# Designing a minibinder against a Kandleria flavodoxin domain

The surface this binder covers is an exposed strand, with the helices and loops beside it, on a flavodoxin domain-containing protein from Kandleria. It offers backbone groups for hydrogen bonding and a mix of nonpolar, polar and charged side chains.

Target sequence: MNIAVVNLGKSHQIKTLADDMARQARTYMREAADFSSTEHADLLLVGFDTRFFNKKREREVFSFLSRLNREHINNVALFSVYSHSNKMMKHVVSYCQKQDLPLLRDLYSVQVSFSKELPPSVLQGGRVYVDDMVNIVNNYY

Starting design, a 72-residue minibinder: MNAEELRDLILKAFREGPDTDVALPVMFQGEDVAVRVRPYSPEPVMIFAGGRVRKFRVEGDRVIDEQGRELQ

A model of the two together, with the target as the first chain:
């Protein structure tokens, strides 16, 4: 199974979570520029962050997602960290549905303090999320 | 927080609807835990603590485990 982890966020918290998820999936965290639109993935995990709702950040996430298609990407899974509002995740999910991207229903969206390190329990939840998404993808094949 | 407070937090998260999967880090009975809620799942509640995963479901106002025991 080809698994890719792309982090679109800038905070230490999302970078820590994405890096830990990538290690769980036996791969490495990538930025959008390091992920080719023609690259194949059975599971693409895409992460982002938000403190307050931010249309610029939302457009950056949409710009990346607009490069994806079903010929190369079999499944998309979303994860995020937020402090005040989970509105951006809702908008990103809606965008994926409108673009007919192969979005897995399960999400991993975590309320955090951007002034503190992520608790170990949040990282543990992220590892379980990765394993769950891998299991879903395996049960389709 | 205590078990009653955690139950209320889980119920609130569960009732916000199926378009919300959230993980909430909290201190529960002196232990760092993360609570993940997936309202549409047959196992809608997971609590991650100290390398352990506890699983619950919601029935009305009750948060109960696989054996039918309420969250303690």
């Amino acid at each position: 199974m080809n698994i890719a982890v792309v982090n679109l966020g800038k905070s230490h918290q999302i970078k820590t979570l994405a890096d830990d998820m990538a290690r769980q999936a036996r791969t490495y965290m990538r930025e959008a520029a390091d992920f080719s639109s023609t690259e194949h993935a059975d599971l693409l995990l895409v992460g982002f962050d938000t403190r307050f709702f931010n249309k610029k950040r939302e457009r950056e996430v949409f710009s990346f997602l607009s490069r994806l298609n079903r010929e190369h990407i079999n499944n998309v899974a979303l994860f995020s960290v937020y402090s005040h509002s989970n509105k951006m995740m809702k908008h990103v999910v809606s965008y994926c549905q409108k673009q007919d991207l192969p979005l897995l229903r399960d999400l991993y969206s975590v309320q955090v303090s951007f002034s503190k390190e992520l608790p170990p329990s949040v990282l543990q939840g992220g590892r379980v999320y990765v394993d769950d998404m891998v299991n879903i993808v395996n049960n389709y094949y | 927080m205590n078990a009653e407070e955690l139950r209320d937090l889980i119920l609130k998260a569960f009732r916000e609807g199926p378009d919300t999967d959230v993980a909430l880090p909290v201190m529960f009975q002196g232990e760092d835990v993360a609570v993940r809620v997936r309202p549409y799942s047959p196992e809608p509640v997971m609590i991650f603590a100290g390398g352990r995963v506890r699983k619950f479901r919601v029935e009305g106002d009750r948060v109960i485990d696989e054996q039918g025991r309420e969250l303690q």

In the starting design, the binder's first strand pairs with the target strand at S109 and Q111. Its second and third strands face the target helix carrying S121, Q124 and V128, while its loops reach target R105, D106 and L107.

All structures here are computed, and every effect on binding is a prediction that no experiment has tested. Each variant edits the current lead, meaning the best binder design so far, and is compared with it.

## The charged rim and the helix face

Problem: Is R38N predicted to make the binder stick better to the target?

Solution: No, predicted binding is worse. In the starting design, binder loop residue R38 forms salt bridges with target D106 and D132. Asparagine is shorter and uncharged, so it probably cannot replace them, and the variant has no reliably modelled position on the target.

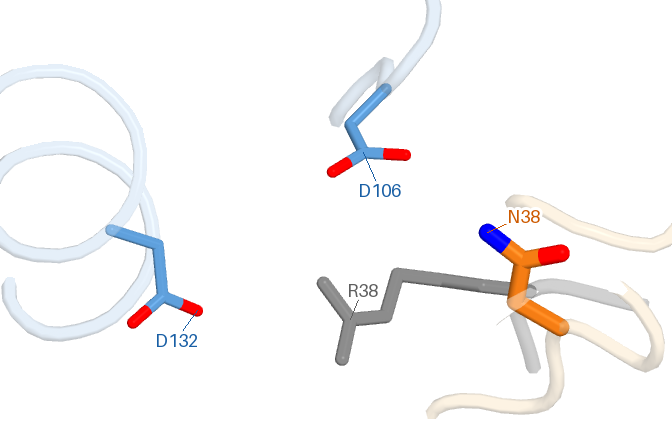
R38N near target D106 and D132, with the old side chain in gray, the new one in orange and target residues in blue. Dashes in these pictures mark polar contacts in a single prediction; only those that persist from model to model count as bonds in the text.

Problem: How does predicted binding shift, if at all, with F48N?

Solution: It is predicted to shift sharply downward. F48, on the binder's third strand, rests against Q124, G125 and V128 of the target helix. Asparagine's polar amide may cover this patch poorly, though the variant's placement is too uncertain to show what it does there.

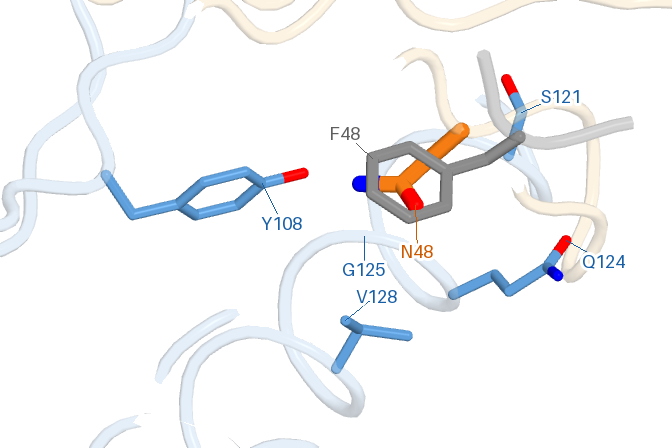
F48N, overlaid on the earlier design's pose, with target Y108, S121, Q124, G125 and V128.

Problem: Does R38Y+Y40R compromise modelled binding?

Solution: Yes, modelled binding is badly compromised. The edits replace the binder arginine that bridges target D106 and D132 and the loop tyrosine that lies against target R105, and no dependable complex emerges. An arginine two positions along apparently fails to compensate, but the two effects cannot be separated.

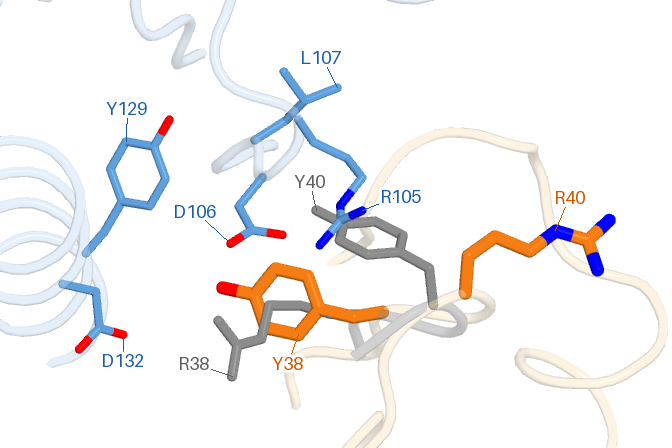
R38Y+Y40R with target R105, D106, L107, Y129 and D132.

## The paired strand and its flanking loops

Problem: Is T20I+R36M expected to give a better hold on the target?

Solution: Yes, predicted binding improves, and both edits enter the current lead. Binder loop residue T20 only grazes target N86 and K90, whereas I20 nestles against M89, K90 and L107. On the binder's second strand, M36 keeps the contact with target Y108 but gives up arginine's salt bridge to D132 and hydrogen bond to the L107 backbone. Added nonpolar contact may outweigh those losses, although this pair alone cannot assign the credit.

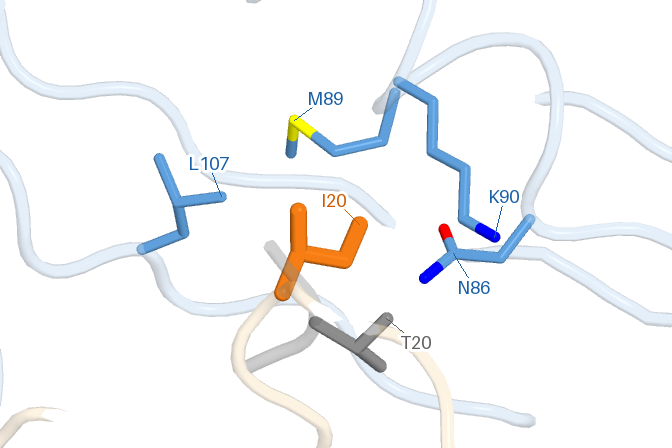
T20I with target N86, M89, K90 and L107.

Problem: Which way, if any, does A23N+V33L move computed binding?

Solution: Computed binding moves far downward. Binder A23 sits against target Y108 and V110 while its backbone hydrogen-bonds to those of S109 and Q111. V33, on the binder's second strand, merely brushes target S121. The variant has no clear docking arrangement; crowding at position 23 is plausible, but V33L may contribute.

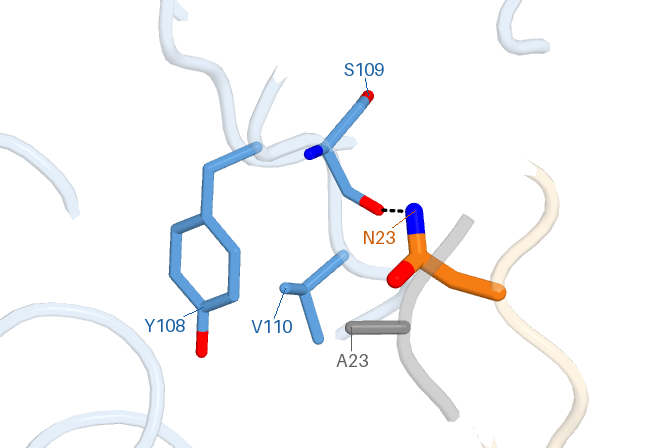
A23N with target Y108, S109 and V110.

Problem: Is D21S+A34V predicted to compromise binding?

Solution: Yes, the predicted loss is large. Binder loop residue D21 touches target L107 and hydrogen-bonds to its backbone. Binder A34, on the second strand, fits against target S121 and V122, with a backbone hydrogen bond to S121. Serine may reach too little or valine take up too much room, but without a trustworthy model of the complex, the cause stays open.

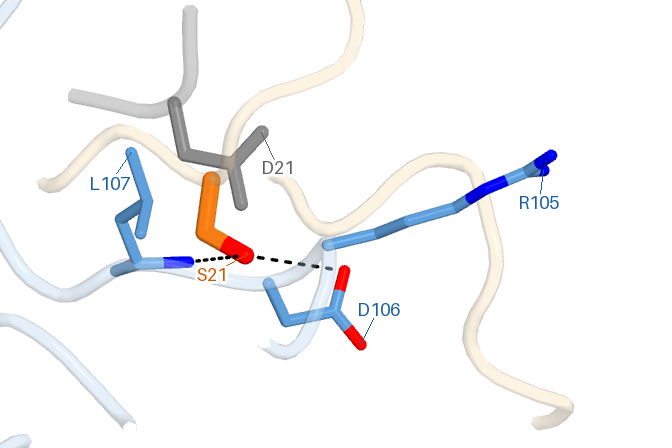
D21S with target R105, D106 and L107.

Problem: Does A23L make the modelled binder stick better?

Solution: No, predicted binding is much worse, and the binder cannot be placed with confidence. Leucine is nonpolar like alanine, so size is the likelier difficulty. A methyl group fits against target Y108 and V110, whereas a larger group could push the paired backbones apart.

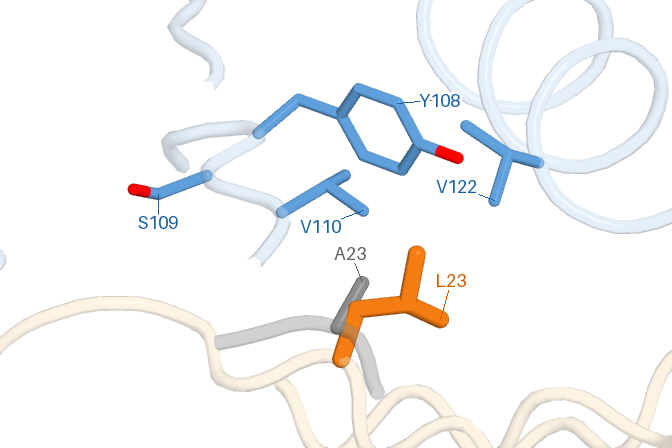
A23L with target Y108, S109, V110 and V122.

Problem: How does predicted binding respond to I20E+R38A?

Solution: It is predicted to fall steeply. One edit puts a charge where binder I20 meets target M89, K90 and L107, and the other removes the side chain that pairs with target D106 and D132. Either could account for the result, and the new contacts cannot be reliably modelled.

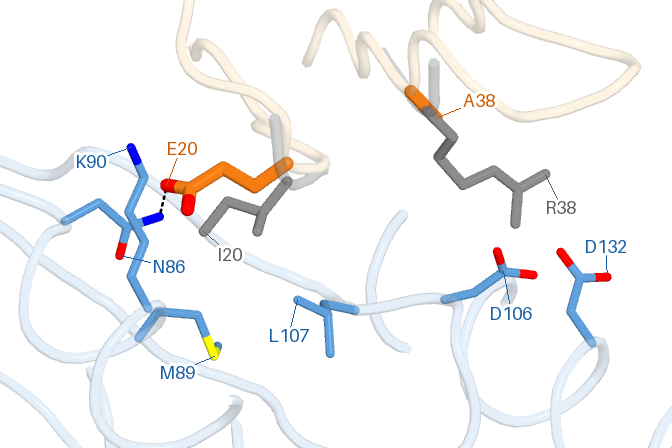
I20E+R38A with target N86, M89, K90, D106, L107 and D132.

Problem: Does D21N compromise computed binding?

Solution: Yes, computed binding weakens. Binder D21 lies close to target D106, so removing one of the two negative charges might seem helpful. N21 also keeps the hydrogen bond to the target L107 backbone and touches both D106 and L107. These contacts do not explain the decline.

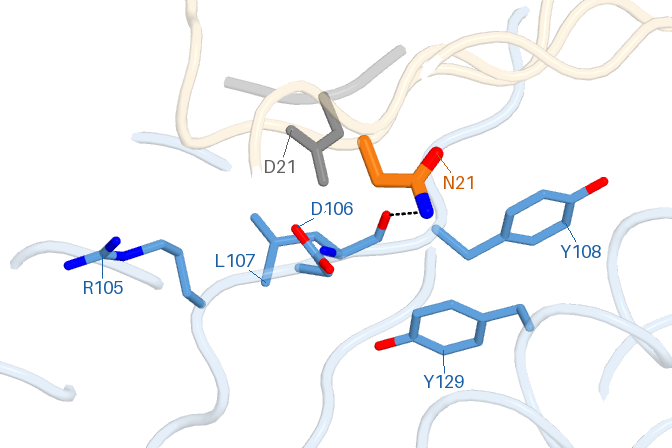
D21N with target R105, D106, L107, Y108 and Y129.

Problem: Is the binder expected to stick better with A23R?

Solution: No, it is expected to bind far worse. Arginine brings length and charge to the spot where alanine tucks against target Y108 and V110, and the modelling settles on no convincing arrangement. As with leucine, the likely reason is too little room beside the paired strands.

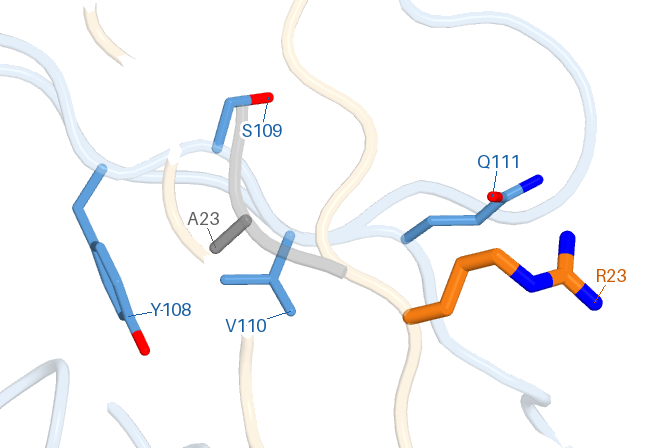
A23R, overlaid on the earlier design's pose, with target Y108, S109, V110 and Q111.

## The binder's sheet and the target helix

Problem: How does modelled binding shift, if at all, with F48T?

Solution: Modelled binding shifts upward, and F48T joins T20I+R36M in the current lead. Binder T48 still touches target Q124 and G125 and adds a hydrogen bond to the S121 backbone. Binder M46 takes over the contact with target V128, while binder Y40 loses its contact with target R105. Threonine's hydroxyl and methyl groups may combine bonding and packing in a geometry that asparagine cannot match.

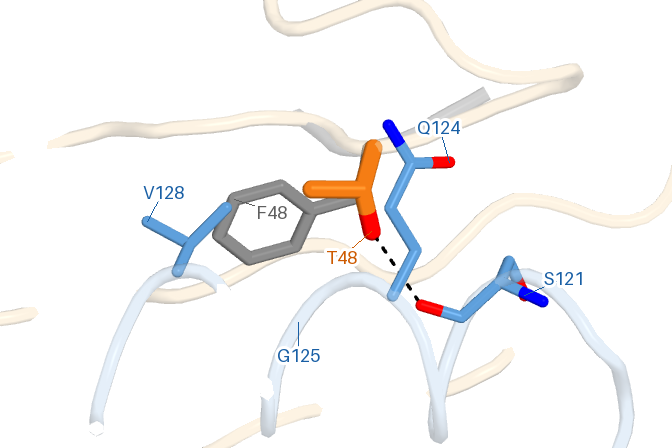
F48T with target S121, Q124, G125 and V128.

Problem: Is D21S+T48I expected to compromise binding?

Solution: Yes, predicted binding is weaker. Binder S21 still touches target L107 and binder I48 meets target Q124 and V128, but both positions lose their hydrogen bonds to the target backbone. Elsewhere, binder A34 and R52 lose contacts with target V122 and Q124, respectively, while binder D32 and Y40 gain contacts with target S121 and R105. The lost bonds may matter most, though neither edit is isolated.

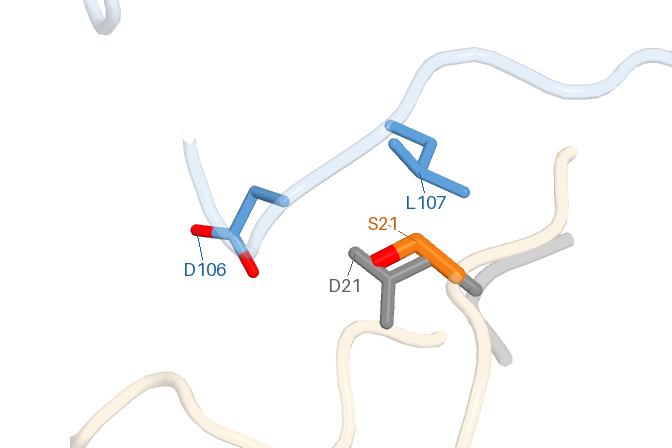
D21S with target D106 and L107.

Problem: Does P25L tighten the predicted hold on the target?

Solution: No, predicted binding is far worse. In the current lead, P25 on the binder's first strand lies against target Q111 and V122. Leucine is bulkier and lacks the ring that restrains proline's backbone, so it may spoil the local fit. The variant yields no reliable bound structure to confirm this.

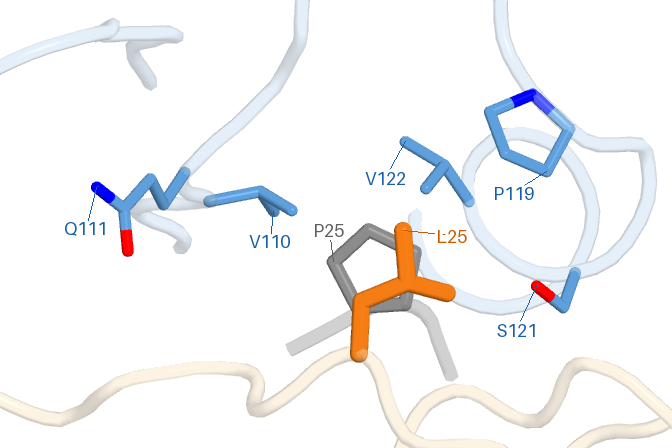
P25L with target V110, Q111, P119, S121 and V122.

Problem: What shift, if any, is predicted for R38H?

Solution: A large drop in binding is predicted, and the binder's position becomes uncertain. Binder R38 forms a salt bridge with target D132 in the current lead. Histidine is shorter and mostly uncharged at neutral pH, which suggests, as asparagine does, that this site needs arginine's reach, its charge or both.

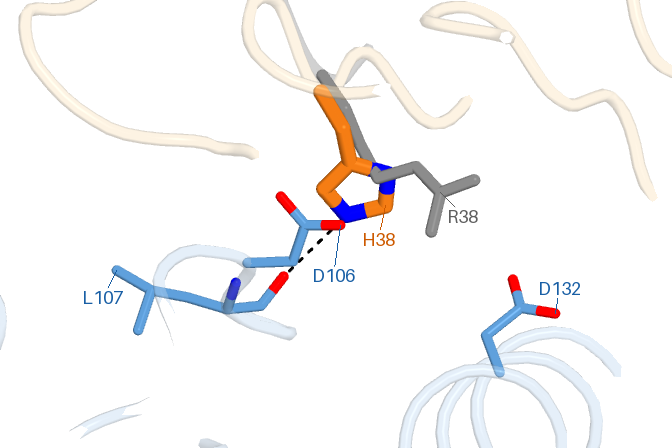
R38H with target D106, L107 and D132.

Problem: Does A23P+M36E compromise predicted binding?

Solution: Yes, predicted binding suffers severely, with no well-defined complex. Proline lacks the backbone amide hydrogen available to binder A23 for pairing with the target strand at S109 and Q111. Glutamate puts a charge where binder M36 covers target Y108 and G125. Both are plausible causes, and their shares are unknown.

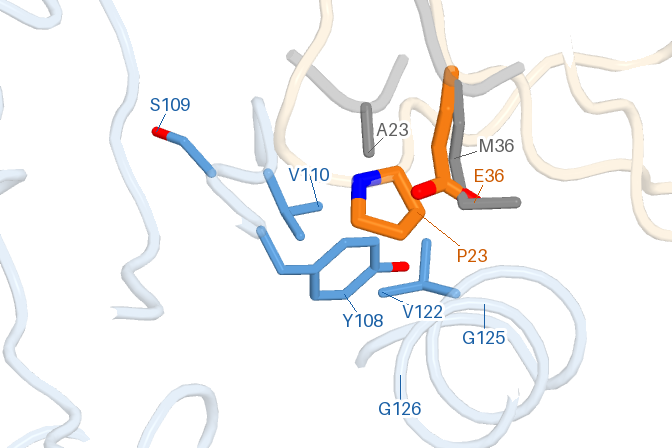
A23P+M36E, overlaid on the earlier design's pose, with target Y108, S109, V110, V122, G125 and G126.

## The edges of the interface

Problem: Is I20T predicted to make the binder stick better?

Solution: No, it makes predicted binding much worse. Binder I20 contacts target N86, M89, K90 and L107, while threonine reaches only M89. The backbone hydrogen bonds from binder G51 and R52 to target Q124 also disappear. This reversal isolates position 20 and supports a role for isoleucine in the current lead, probably through its larger nonpolar surface.

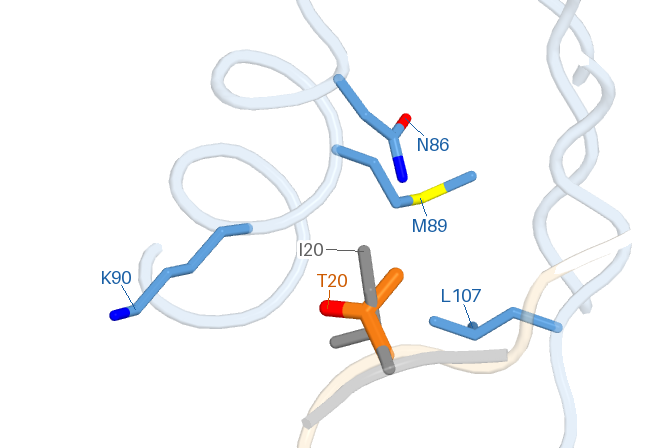
I20T with target N86, M89, K90 and L107.

Problem: How does computed binding change, if at all, with G17N?

Solution: Computed binding rises, and G17N is carried into the current lead. Binder loop residue G17 has no consistent contact with the target, whereas N17 hydrogen-bonds to target N86. Binder D32 also gains hydrogen bonds to target S121 and its backbone. The new amide plausibly anchors the loop, though the changes at D32 may help too.

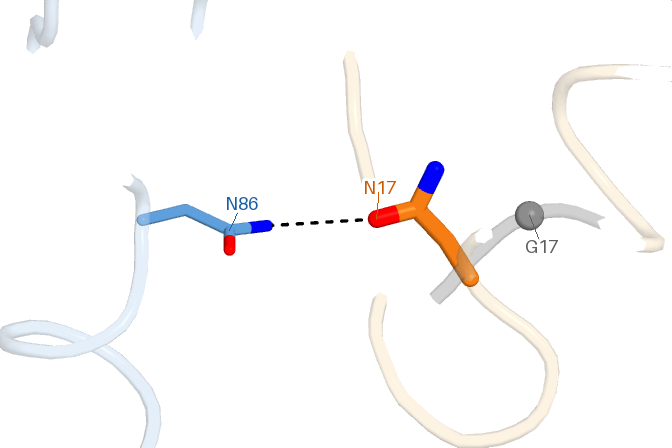
G17N with target N86.

Problem: Does D32I+A34K compromise modelled binding?

Solution: Yes, modelled binding is greatly weakened, and no credible placement is found. Both binder residues sit on the second strand, touching and hydrogen-bonding to target S121. Isoleucine cannot make aspartate's side-chain hydrogen bonds, and lysine may crowd the space that alanine occupies. Either edit or both could be responsible.

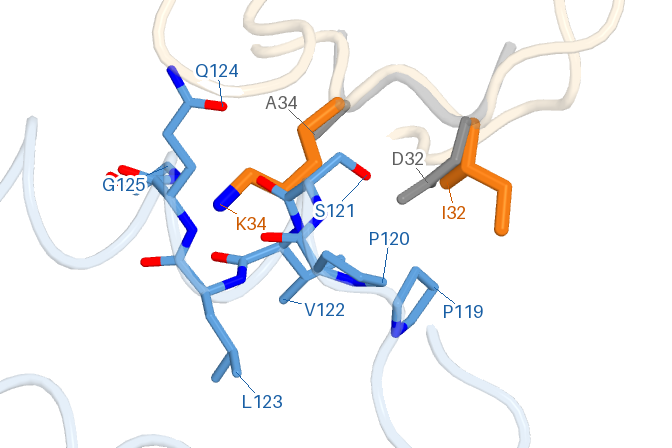
D32I+A34K, overlaid on the earlier design's pose, with target residues P119 through G125.

Problem: Is D21L expected to help the binder stick to the target?

Solution: No, binding is expected to be far worse. Binder L21 leans on target Y108, giving up aspartate's contact and hydrogen bond with L107. Nearby, binder D19 loses its salt bridge to target K90, and binder I20 parts from target M89. Binder R38 and Y40 gain interactions with target D106, but these apparently cannot offset the disturbed loop.

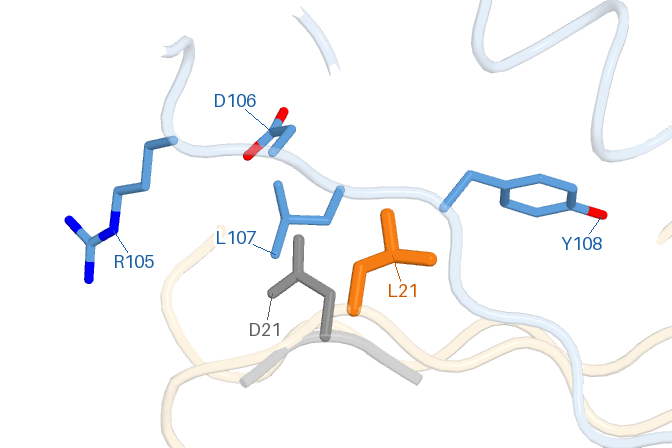
D21L with target R105, D106, L107 and Y108.

## The whole interface

The best design in the series carries G17N+T20I+R36M+F48T. It is predicted to bind far better than the starting design, and its interface is modelled with confidence.

Final sequence: MNAEELRDLILKAFRENPDIDVALPVMFQGEDVAVMVRPYSPEPVMITAGGRVRKFRVEGDRVIDEQGRELQ

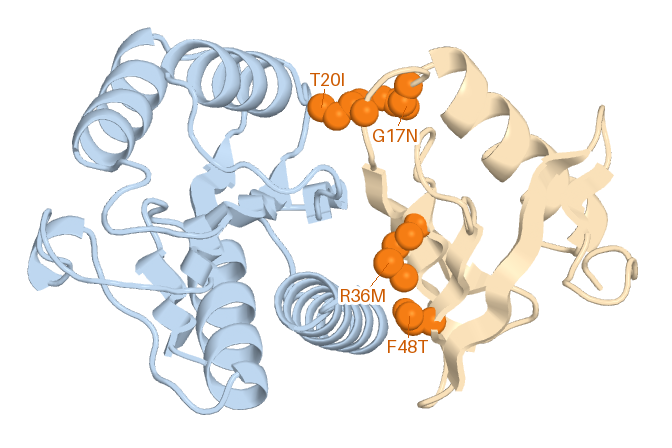
The final complex, with the target in pale blue, the binder in pale orange and the side chains that differ from the start as orange spheres.

At the centre, the predictions favor a binder strand paired with target S109 and Q111, with a small alanine at binder position 23 and proline at 25. Along the target helix, they favor threonine at binder position 48, which hydrogen-bonds to the target S121 backbone while binder M46 covers target V128. Binder D32 and A34 also engage target S121, and binder M36 lies against target Y108, although none of these three is edited alone.

Around the edges, the predictions favor nonpolar isoleucine at binder position 20 against target M89, K90 and L107, and asparagine at binder position 17 as a hydrogen-bond partner for target N86. They also favor a long, positive arginine at binder position 38 beside target D132, and aspartate at binder position 21 despite the like charge on target D106.

The changes they disfavor in the binder are bulk at 23, leucine at 25, threonine at 20, asparagine at 48, and loss of the charged side chain at 21 or 38.